# Reshaping a minibinder's interface with a pyridoxamine 5'-phosphate oxidase family protein

The target, a member of this family from Acetobacteraceae: MDQVQTLDQGSDPGHIIEDEAALRASYPPARYLRILDRLDEGSRLFIHRSPLLIIGSADAESGIDLSPRGGSPGFVRVLNDYRLAIPDRAGNNRLDTMRNILVTRQVGLFFLVPGTPETLRIKGEARLSTDPQLISGFTPRDRGNLAIVVTVHCAFIHCAKALNHAQIWSSATTLT

The starting binder, 68 residues long: MVKAKIVEFDDEYSLIVYDDDKNEDFIRIDYLKKLKLFLVYIDEESEPTEEDLEFIAEEVKKFIELVK

In silico complex, binder last:
Amino acid sequence: MDQVQTLDQGSDPGHIIEDEAALRASYPPARYLRILDRLDEGSRLFIHRSPLLIIGSADAESGIDLSPRGGSPGFVRVLNDYRLAIPDRAGNNRLDTMRNILVTRQVGLFFLVPGTPETLRIKGEARLSTDPQLISGFTPRDRGNLAIVVTVHCAFIHCAKALNHAQIWSSATTLT
Amino acid sequence: MVKAKIVEFDDEYSLIVYDDDKNEDFIRIDYLKKLKLFLVYIDEESEPTEEDLEFIAEEVKKFIELVK
């Protein structure tokens, strides 16, 4: 009789990592990250070069939503060392991010710049604004009906080897 | 008609030159006050006329004088 092995998701307790000590045994010592509660000049310049981010948000049930946001390089405006504004372009029919922000305010931002494996990662609290002065600060093509204003709680730049492994920036030029 | 506006944030000025009628963004220049650095973003898909370019050049000159 041929038995099909059902993968019980590798849920055998002897193979599940349940604490930091067990986790640490599988990995080399952690490397230090420079994590700030504000945007330094490096992060500011990264945002100015970035045409693309992924915004993460949480619903009331701890469900996670991920949504890409794009525009011209620097479409996200840096208001000061502690705050930035993301435009929400007109005609966007997906309101899940906005609904989550109204309920939990928690966001994660993951900025990308084509051509580099560096990423800027931000944790923060978001609010939705219709302030006309703020919205007028976006380039017209980037502009929308509102802005997502993020107060920065954690920010750091990290080199993501996964981007190099995926060759995310190198392979598009071989197809026509 | 071509327009220009200057936006000030706490630590930056931005010049934006655009034409709403043509739905074209020609250029954005960000001046980072603390770094004293100009960042220039040109929309490669825009098609400015010679008159548009003269307007852009004049507005850029004004912006440089304003922030210095």
């Amino acid at each position: 009789m041929d038995q099909v092995q059902t993968l019980d998701q590798g849920s055998d307790p002897g193979h599940i990592i349940e604490d930091e000590a067990a986790l640490r045994a599988s990995y080399p010592p952690a490397r230090y990250l420079r994590i700030l509660d504000r945007l330094d000049e490096g992060s500011r310049l990264f945002i100015h070069r970035s045409p693309l981010l992924i915004i993460g948000s949480a619903d009331a049930e701890s469900g996670i939503d991920l949504s890409p946001r794009g525009g011209s390089p620097g479409f996200v405006r840096v208001l000061n060392d502690y705050r930035l504004a993301i435009p929400d372009r007109a005609g966007n029919n997906r309101l899940d991010t906005m609904r989550n922000i109204l309920v939990t305010r928690q966001v994660g931002l993951f900025f990308l710049v084509p051509g580099t494996p560096e990423t800027l990662r931000i944790k923060g609290e978001a609010r939705l604004s219709t302030d006309p002065q703020l919205i007028s600060g976006f380039t017209p093509r980037d502009r929308g009906n509102l802005a997502i204003v993020v107060t920065v709680h954690c920010a750091f730049i990290h080199c993501a080897k996964a981007l190099n492994h995926a060759q995310i920036w190198s392979s598009a030029t071989t197809l026509t | 008609m071509v327009k220009a506006k200057i936006v000030e944030f706490d630590d930056e000025y931005s010049l934006i030159v655009y034409d709403d009628d043509k739905n074209e963004d020609f250029i954005r220049i960000d001046y980072l006050k603390k770094l004293k650095l100009f960042l220039v973003y040109i929309d490669e898909e825009s098609e400015p006329t010679e008159e548009d370019l003269e307007f852009i050049a004049e507005e850029v000159k004004k912006f440089i004088e304003l922030v210095k």

The binder laid a four-stranded sheet against three parts of the target: a helix bearing Glu41, Arg44, Leu45 and His48, the stretch from Pro73 to Asp81, and a segment from Leu134 to Arg143. All structures and binding outcomes here were computed, not measured. Each variant was compared with the baseline, the best design up to that point.

## The sheet and its loops

The first variant changed aspartate 10 to asparagine, tyrosine 18 to leucine, aspartate 25 to glutamate and leucine 39 to histidine, which seemed to hurt predicted binding badly. The original residues had met the target's Leu79 and Asn80, Pro140, Thr139 through Arg141, and Leu45 and His48, respectively. No reliable bound arrangement emerged, so the cause remained unclear.

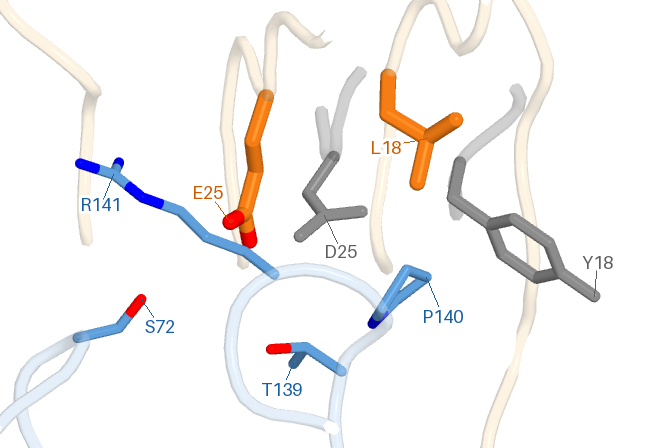
Binder aspartate 25 to glutamate and tyrosine 18 to leucine, with old side chains gray, new ones orange, and target Thr139, Pro140 and Arg141 blue. Only one of the repeated predictions is pictured each time, with dashes for its possible hydrogen bonds; a bond that most other predictions lack is treated as absent in the text.

Swapping aspartate 30 to glycine and leucine 35 to histidine produced far looser modelled binding than the baseline. Binder Asp30, on strand 3, had hydrogen-bonded to the target's His48 and paired with its Arg77, while the loop residue Leu35 lay against target Glu41 and Leu45. The variant could not be placed reliably, perhaps because it gave up both a charge pair and a greasy contact.

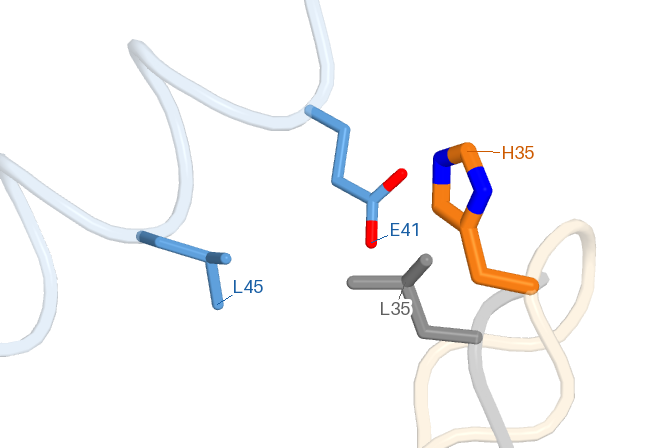
Binder leucine 35 to histidine, beside target Glu41 and Leu45.

With aspartate 10 to glutamate and aspartate 43 to glutamate, the binder was predicted to bind more strongly, and this became the baseline. Both loop positions kept their partners: Glu10 hydrogen-bonded to the target's Leu79 backbone and Asn80, and Glu43 retained the salt bridge to target Arg141. Binder Arg28 moved its hydrogen bond from the backbone of target Pro73 to Gly74. The longer acids may have reached their partners more comfortably.

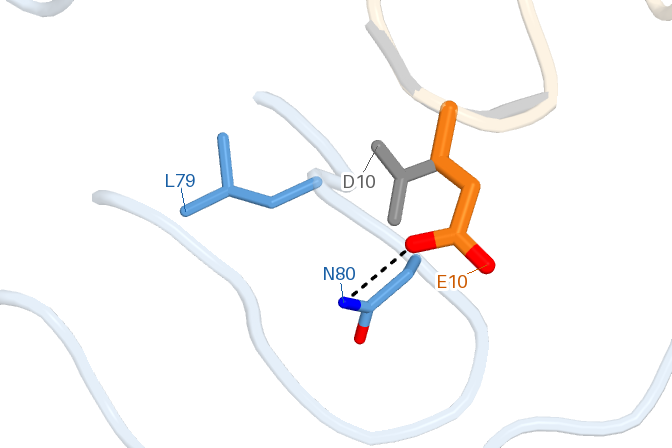
Binder aspartate 10 to glutamate, beside target Leu79 and Asn80.

After aspartate 11 to tyrosine, aspartate 25 to tyrosine, leucine 32 to asparagine and glutamate 43 to tryptophan, predicted affinity fell steeply. The new rings still lay against the target, but salt bridges from binder position 11 to target Arg44, and from 25 and 43 to target Arg141, vanished. Binder Asn32 also lost leucine's packing against target Arg44 and His48. Aromatic contact was apparently poor compensation for charge pairing.

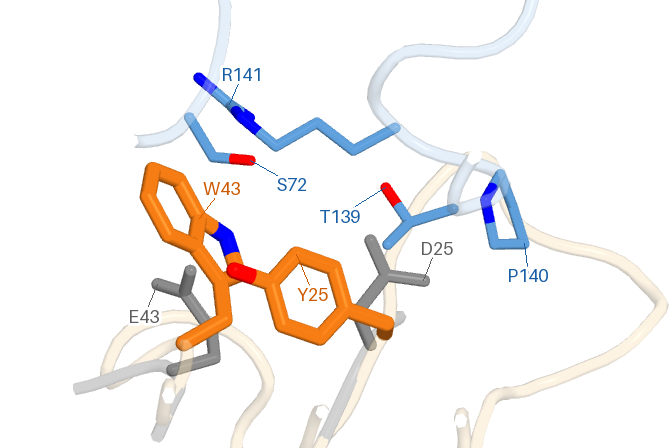
Binder aspartate 25 to tyrosine and glutamate 43 to tryptophan, near target Thr139, Pro140 and Arg141.

## The rim of the sheet and the target helix

Tyrosine 18 to glutamate, asparagine 23 to glycine, leucine 35 to methionine and leucine 39 to isoleucine together probably improved binding, according to the prediction, and were carried forward. On strand 2, binder Glu18 stayed against the target's Pro140 and added a salt bridge to its Arg143. Binder Met35 and Ile39 preserved their contacts with the target helix, and Gly23 only grazed target Pro140. The new charge pair was a plausible contributor, though it was not tested alone.

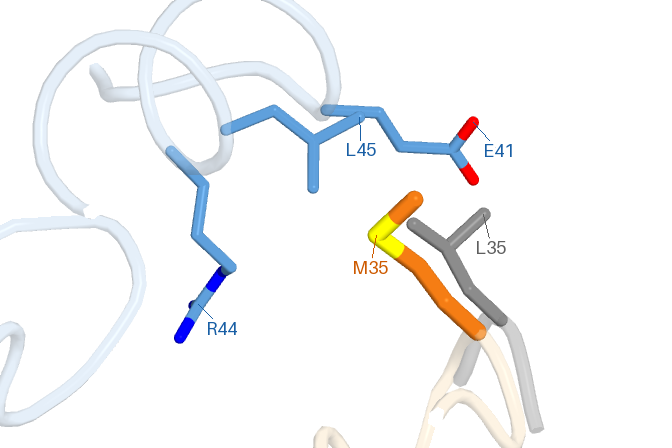
Binder leucine 35 to methionine, beside target Glu41, Arg44 and Leu45.

Next came lysine 5 to leucine, isoleucine 16 to glutamine, glutamate 18 to phenylalanine and lysine 34 to leucine: computed binding went sharply down. Binder Phe18 still covered the target's Pro140 but could not pair with its Arg143. The leucines forfeited a hydrogen bond to the backbone of target Ser136 and a salt bridge to target Asp81. Binder Gln16 gained a hydrogen bond to the backbone of target Gly137, apparently too little to offset these losses.

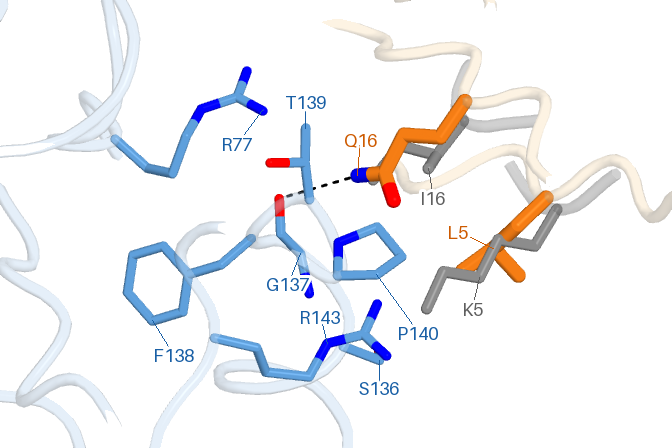
Binder isoleucine 16 to glutamine and lysine 5 to leucine, near target Ser136, Gly137, Thr139 and Arg143.

Changing leucine 32 to methionine and isoleucine 39 to phenylalanine seemed to weaken modelled binding. Both positions still touched the target's His48, with Met32 trading target Arg44 for Leu45 and Phe39 reaching target Arg49. However, binder Asp30 and Tyr41 lost hydrogen bonds to that histidine's side chain and backbone, respectively. The bulkier pair may have disturbed the fit around it.

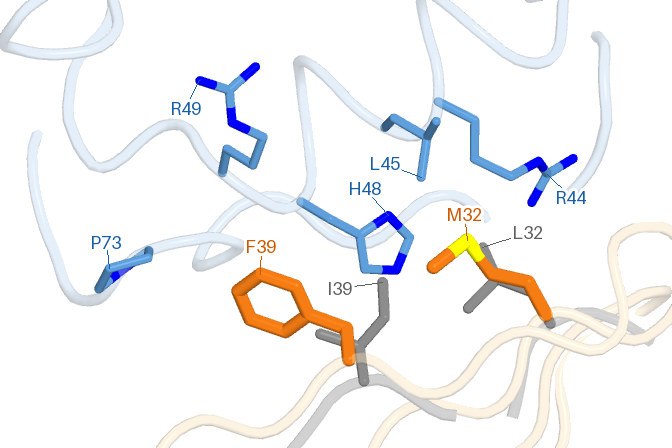
Binder leucine 32 to methionine and isoleucine 39 to phenylalanine, near target Arg44, Leu45, His48 and Arg49.

Glycine 23 to asparagine, glutamate 24 to asparagine, arginine 28 to alanine and tyrosine 41 to isoleucine gave much looser predicted binding. No dependable complex was found. Binder positions 23 and 24 had only brushed the target, so the likelier causes were losing Arg28, which hydrogen-bonded to target Gly74, and Tyr41, which linked target His48 with Pro73 and Gly74.

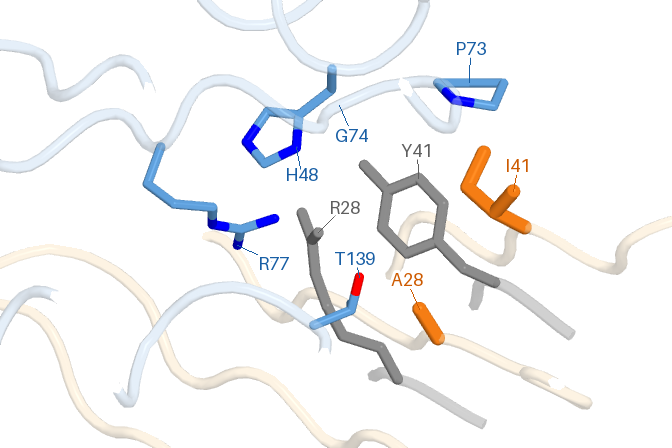
Binder tyrosine 41 to isoleucine and arginine 28 to alanine, near target His48, Pro73, Gly74 and Arg77.

## The first two strands and their connecting loop

The variant with lysine 3 to valine and tyrosine 13 to isoleucine was predicted to bind more strongly and became the baseline. Neither position made lasting contact with the target before or after, and binder Lys5 actually lost its hydrogen bond to target Ser136. The contacts did not explain the gain, although valine and isoleucine generally suit strands and might have steadied the sheet.

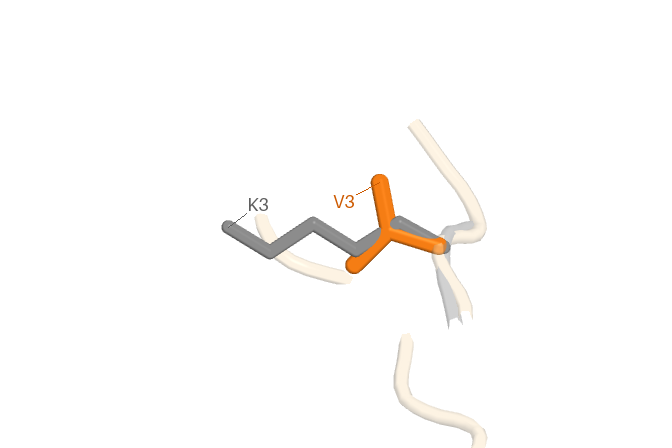
Binder lysine 3 to valine, with no target residue near enough to draw.

After valine 7 to tryptophan, glycine 23 to tyrosine, methionine 35 to asparagine and isoleucine 39 to glutamine, the binder showed a large loss in expected affinity and no convincing bound position. Binder Val7 had rested on the target's Gly137, where tryptophan may have been too large. The swaps at 35 and 39 also put polar amides where hydrophobic side chains had met the target helix.

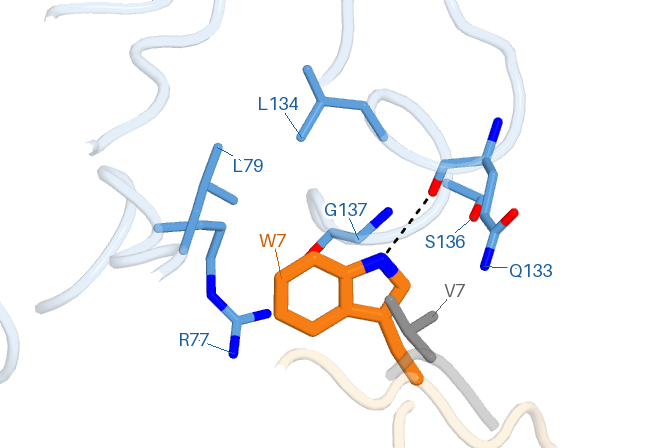
Binder valine 7 to tryptophan, near target Leu134, Ser136 and Gly137.

Glutamate 10 to arginine with isoleucine 16 to valine probably impaired binding severely, by the model's estimate. Binder Arg10 kept the backbone hydrogen bond to the target's Leu79 but lost the bond to its Asn80, and neighboring binder Asp11 let go of target Asn80 and the Asp81 backbone. The shorter Val16 no longer rested on target Gly137. Either swap could have been responsible.

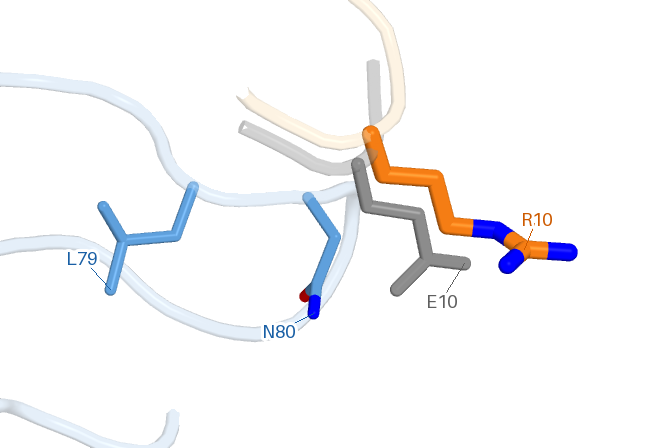
Binder glutamate 10 to arginine, beside target Leu79 and Asn80.

## The surface around the target's Arg77

For valine 7 to asparagine and aspartate 30 to threonine, predicted binding was far down. Binder Asn7 added hydrogen bonds to the target's Gln133 and Ser136. But Thr30 lost contact with target His48 and offered target Arg77 only a neutral hydrogen bond in place of a salt bridge. New polar contacts at the edge apparently did not repay the loss at the center.

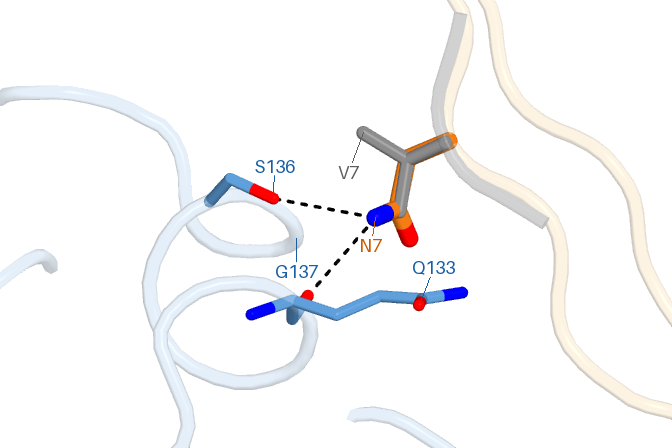
Binder valine 7 to asparagine, near target Gln133, Ser136 and Gly137.

Glutamate 12 to valine and serine 14 to glutamate, both on strand 2, seemed to damage modelled binding greatly. Binder Glu12 had bridged the target's Arg44 and Arg77 and hydrogen-bonded to its His48, while Ser14 had also bonded to that Arg77. The variant had no trustworthy placement, suggesting that an acid two positions along could not take over this role.

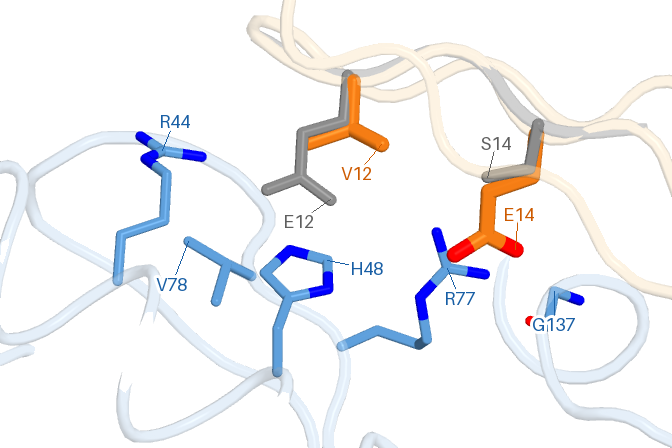
Binder glutamate 12 to valine and serine 14 to glutamate, laid onto the earlier design's pose near target Arg44, His48 and Arg77.

Isoleucine 16 to threonine with aspartate 30 to arginine produced far looser computed binding, again without a reliable complex. Binder Arg30 would have put positive charge beside the target's Arg77, where an acid had paired with it. Thr16 also reduced the hydrophobic surface facing target Gly137.

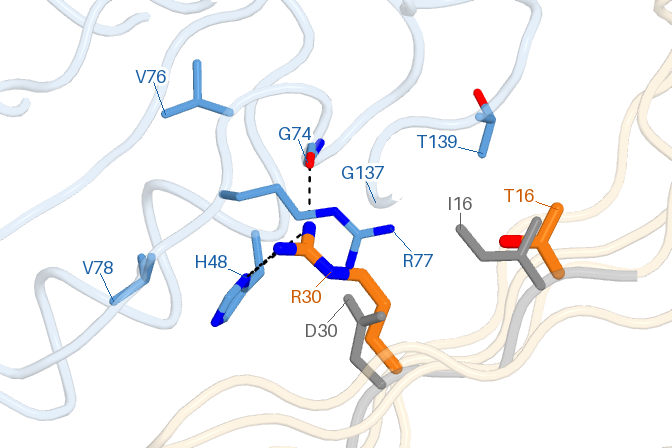
Binder aspartate 30 to arginine and isoleucine 16 to threonine, near target His48, Arg77 and Gly137.

The variant combining phenylalanine 9 to aspartate, serine 14 to lysine, isoleucine 16 to phenylalanine and aspartate 30 to phenylalanine was predicted to bind less strongly. Binder Phe30 touched the target's His48 without aspartate's polar bonds, Lys14 brought like charge near target Arg77, and Phe16 shifted from target Gly137 to Thr139. Binder Asp9 lost the ring's contact with target Leu134 but formed a salt bridge to target Arg77. That may explain why the drop was milder than in other variants lacking Asp30.

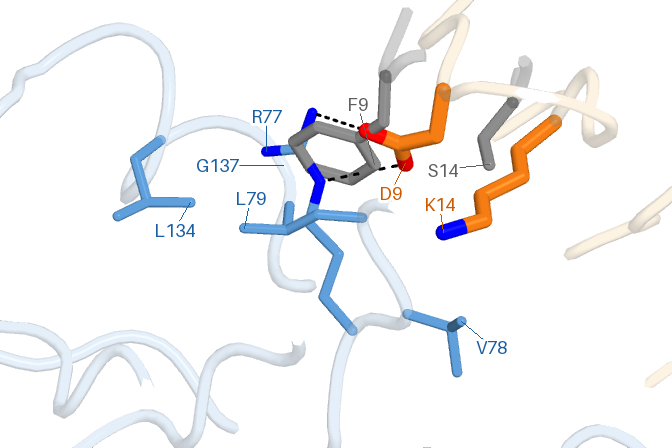
Binder phenylalanine 9 to aspartate and serine 14 to lysine, near target Arg77, Leu79 and Leu134.

## The whole interface

The best design carried Val3, Glu10, Ile13, Glu18, Gly23, Met35, Ile39 and Glu43. It was predicted to bind far better than the starting binder, with a confidently modelled interface.

Its sequence: MVVAKIVEFEDEISLIVEDDDKGEDFIRIDYLKKMKLFIVYIEEESEPTEEDLEFIAEEVKKFIELVK

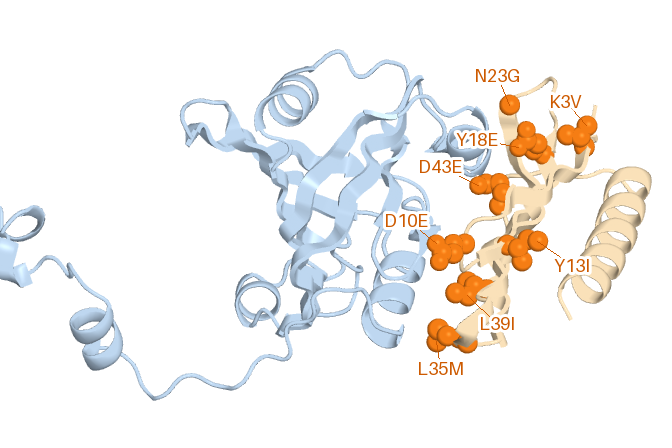
The final complex, with the target pale blue, the binder pale orange and the changed side chains as orange spheres.

Swaps always came in groups, so preferences at individual positions were inferences. The predictions favored acids facing the target's arginines: binder Asp11 and Glu12 at Arg44, Glu12 and Asp30 at Arg77, Asp25 and Glu43 at Arg141, and Glu18 at Arg143. The best design also held the target's Leu79 and Asn80 with Glu10, its Asp81 with Lys34, its Gly74 with Arg28, and its His48 through hydrogen bonds from Glu12, Asp30 and Tyr41.

Around this polar network, the predictions favored moderately sized hydrophobic side chains: binder Val7 and Ile16 on target Gly137, and Leu32, Met35 and Ile39 along the target helix. They argued against trading paired acids for neutral or basic residues, making those hydrophobic positions polar, or adding bulk around the target's His48.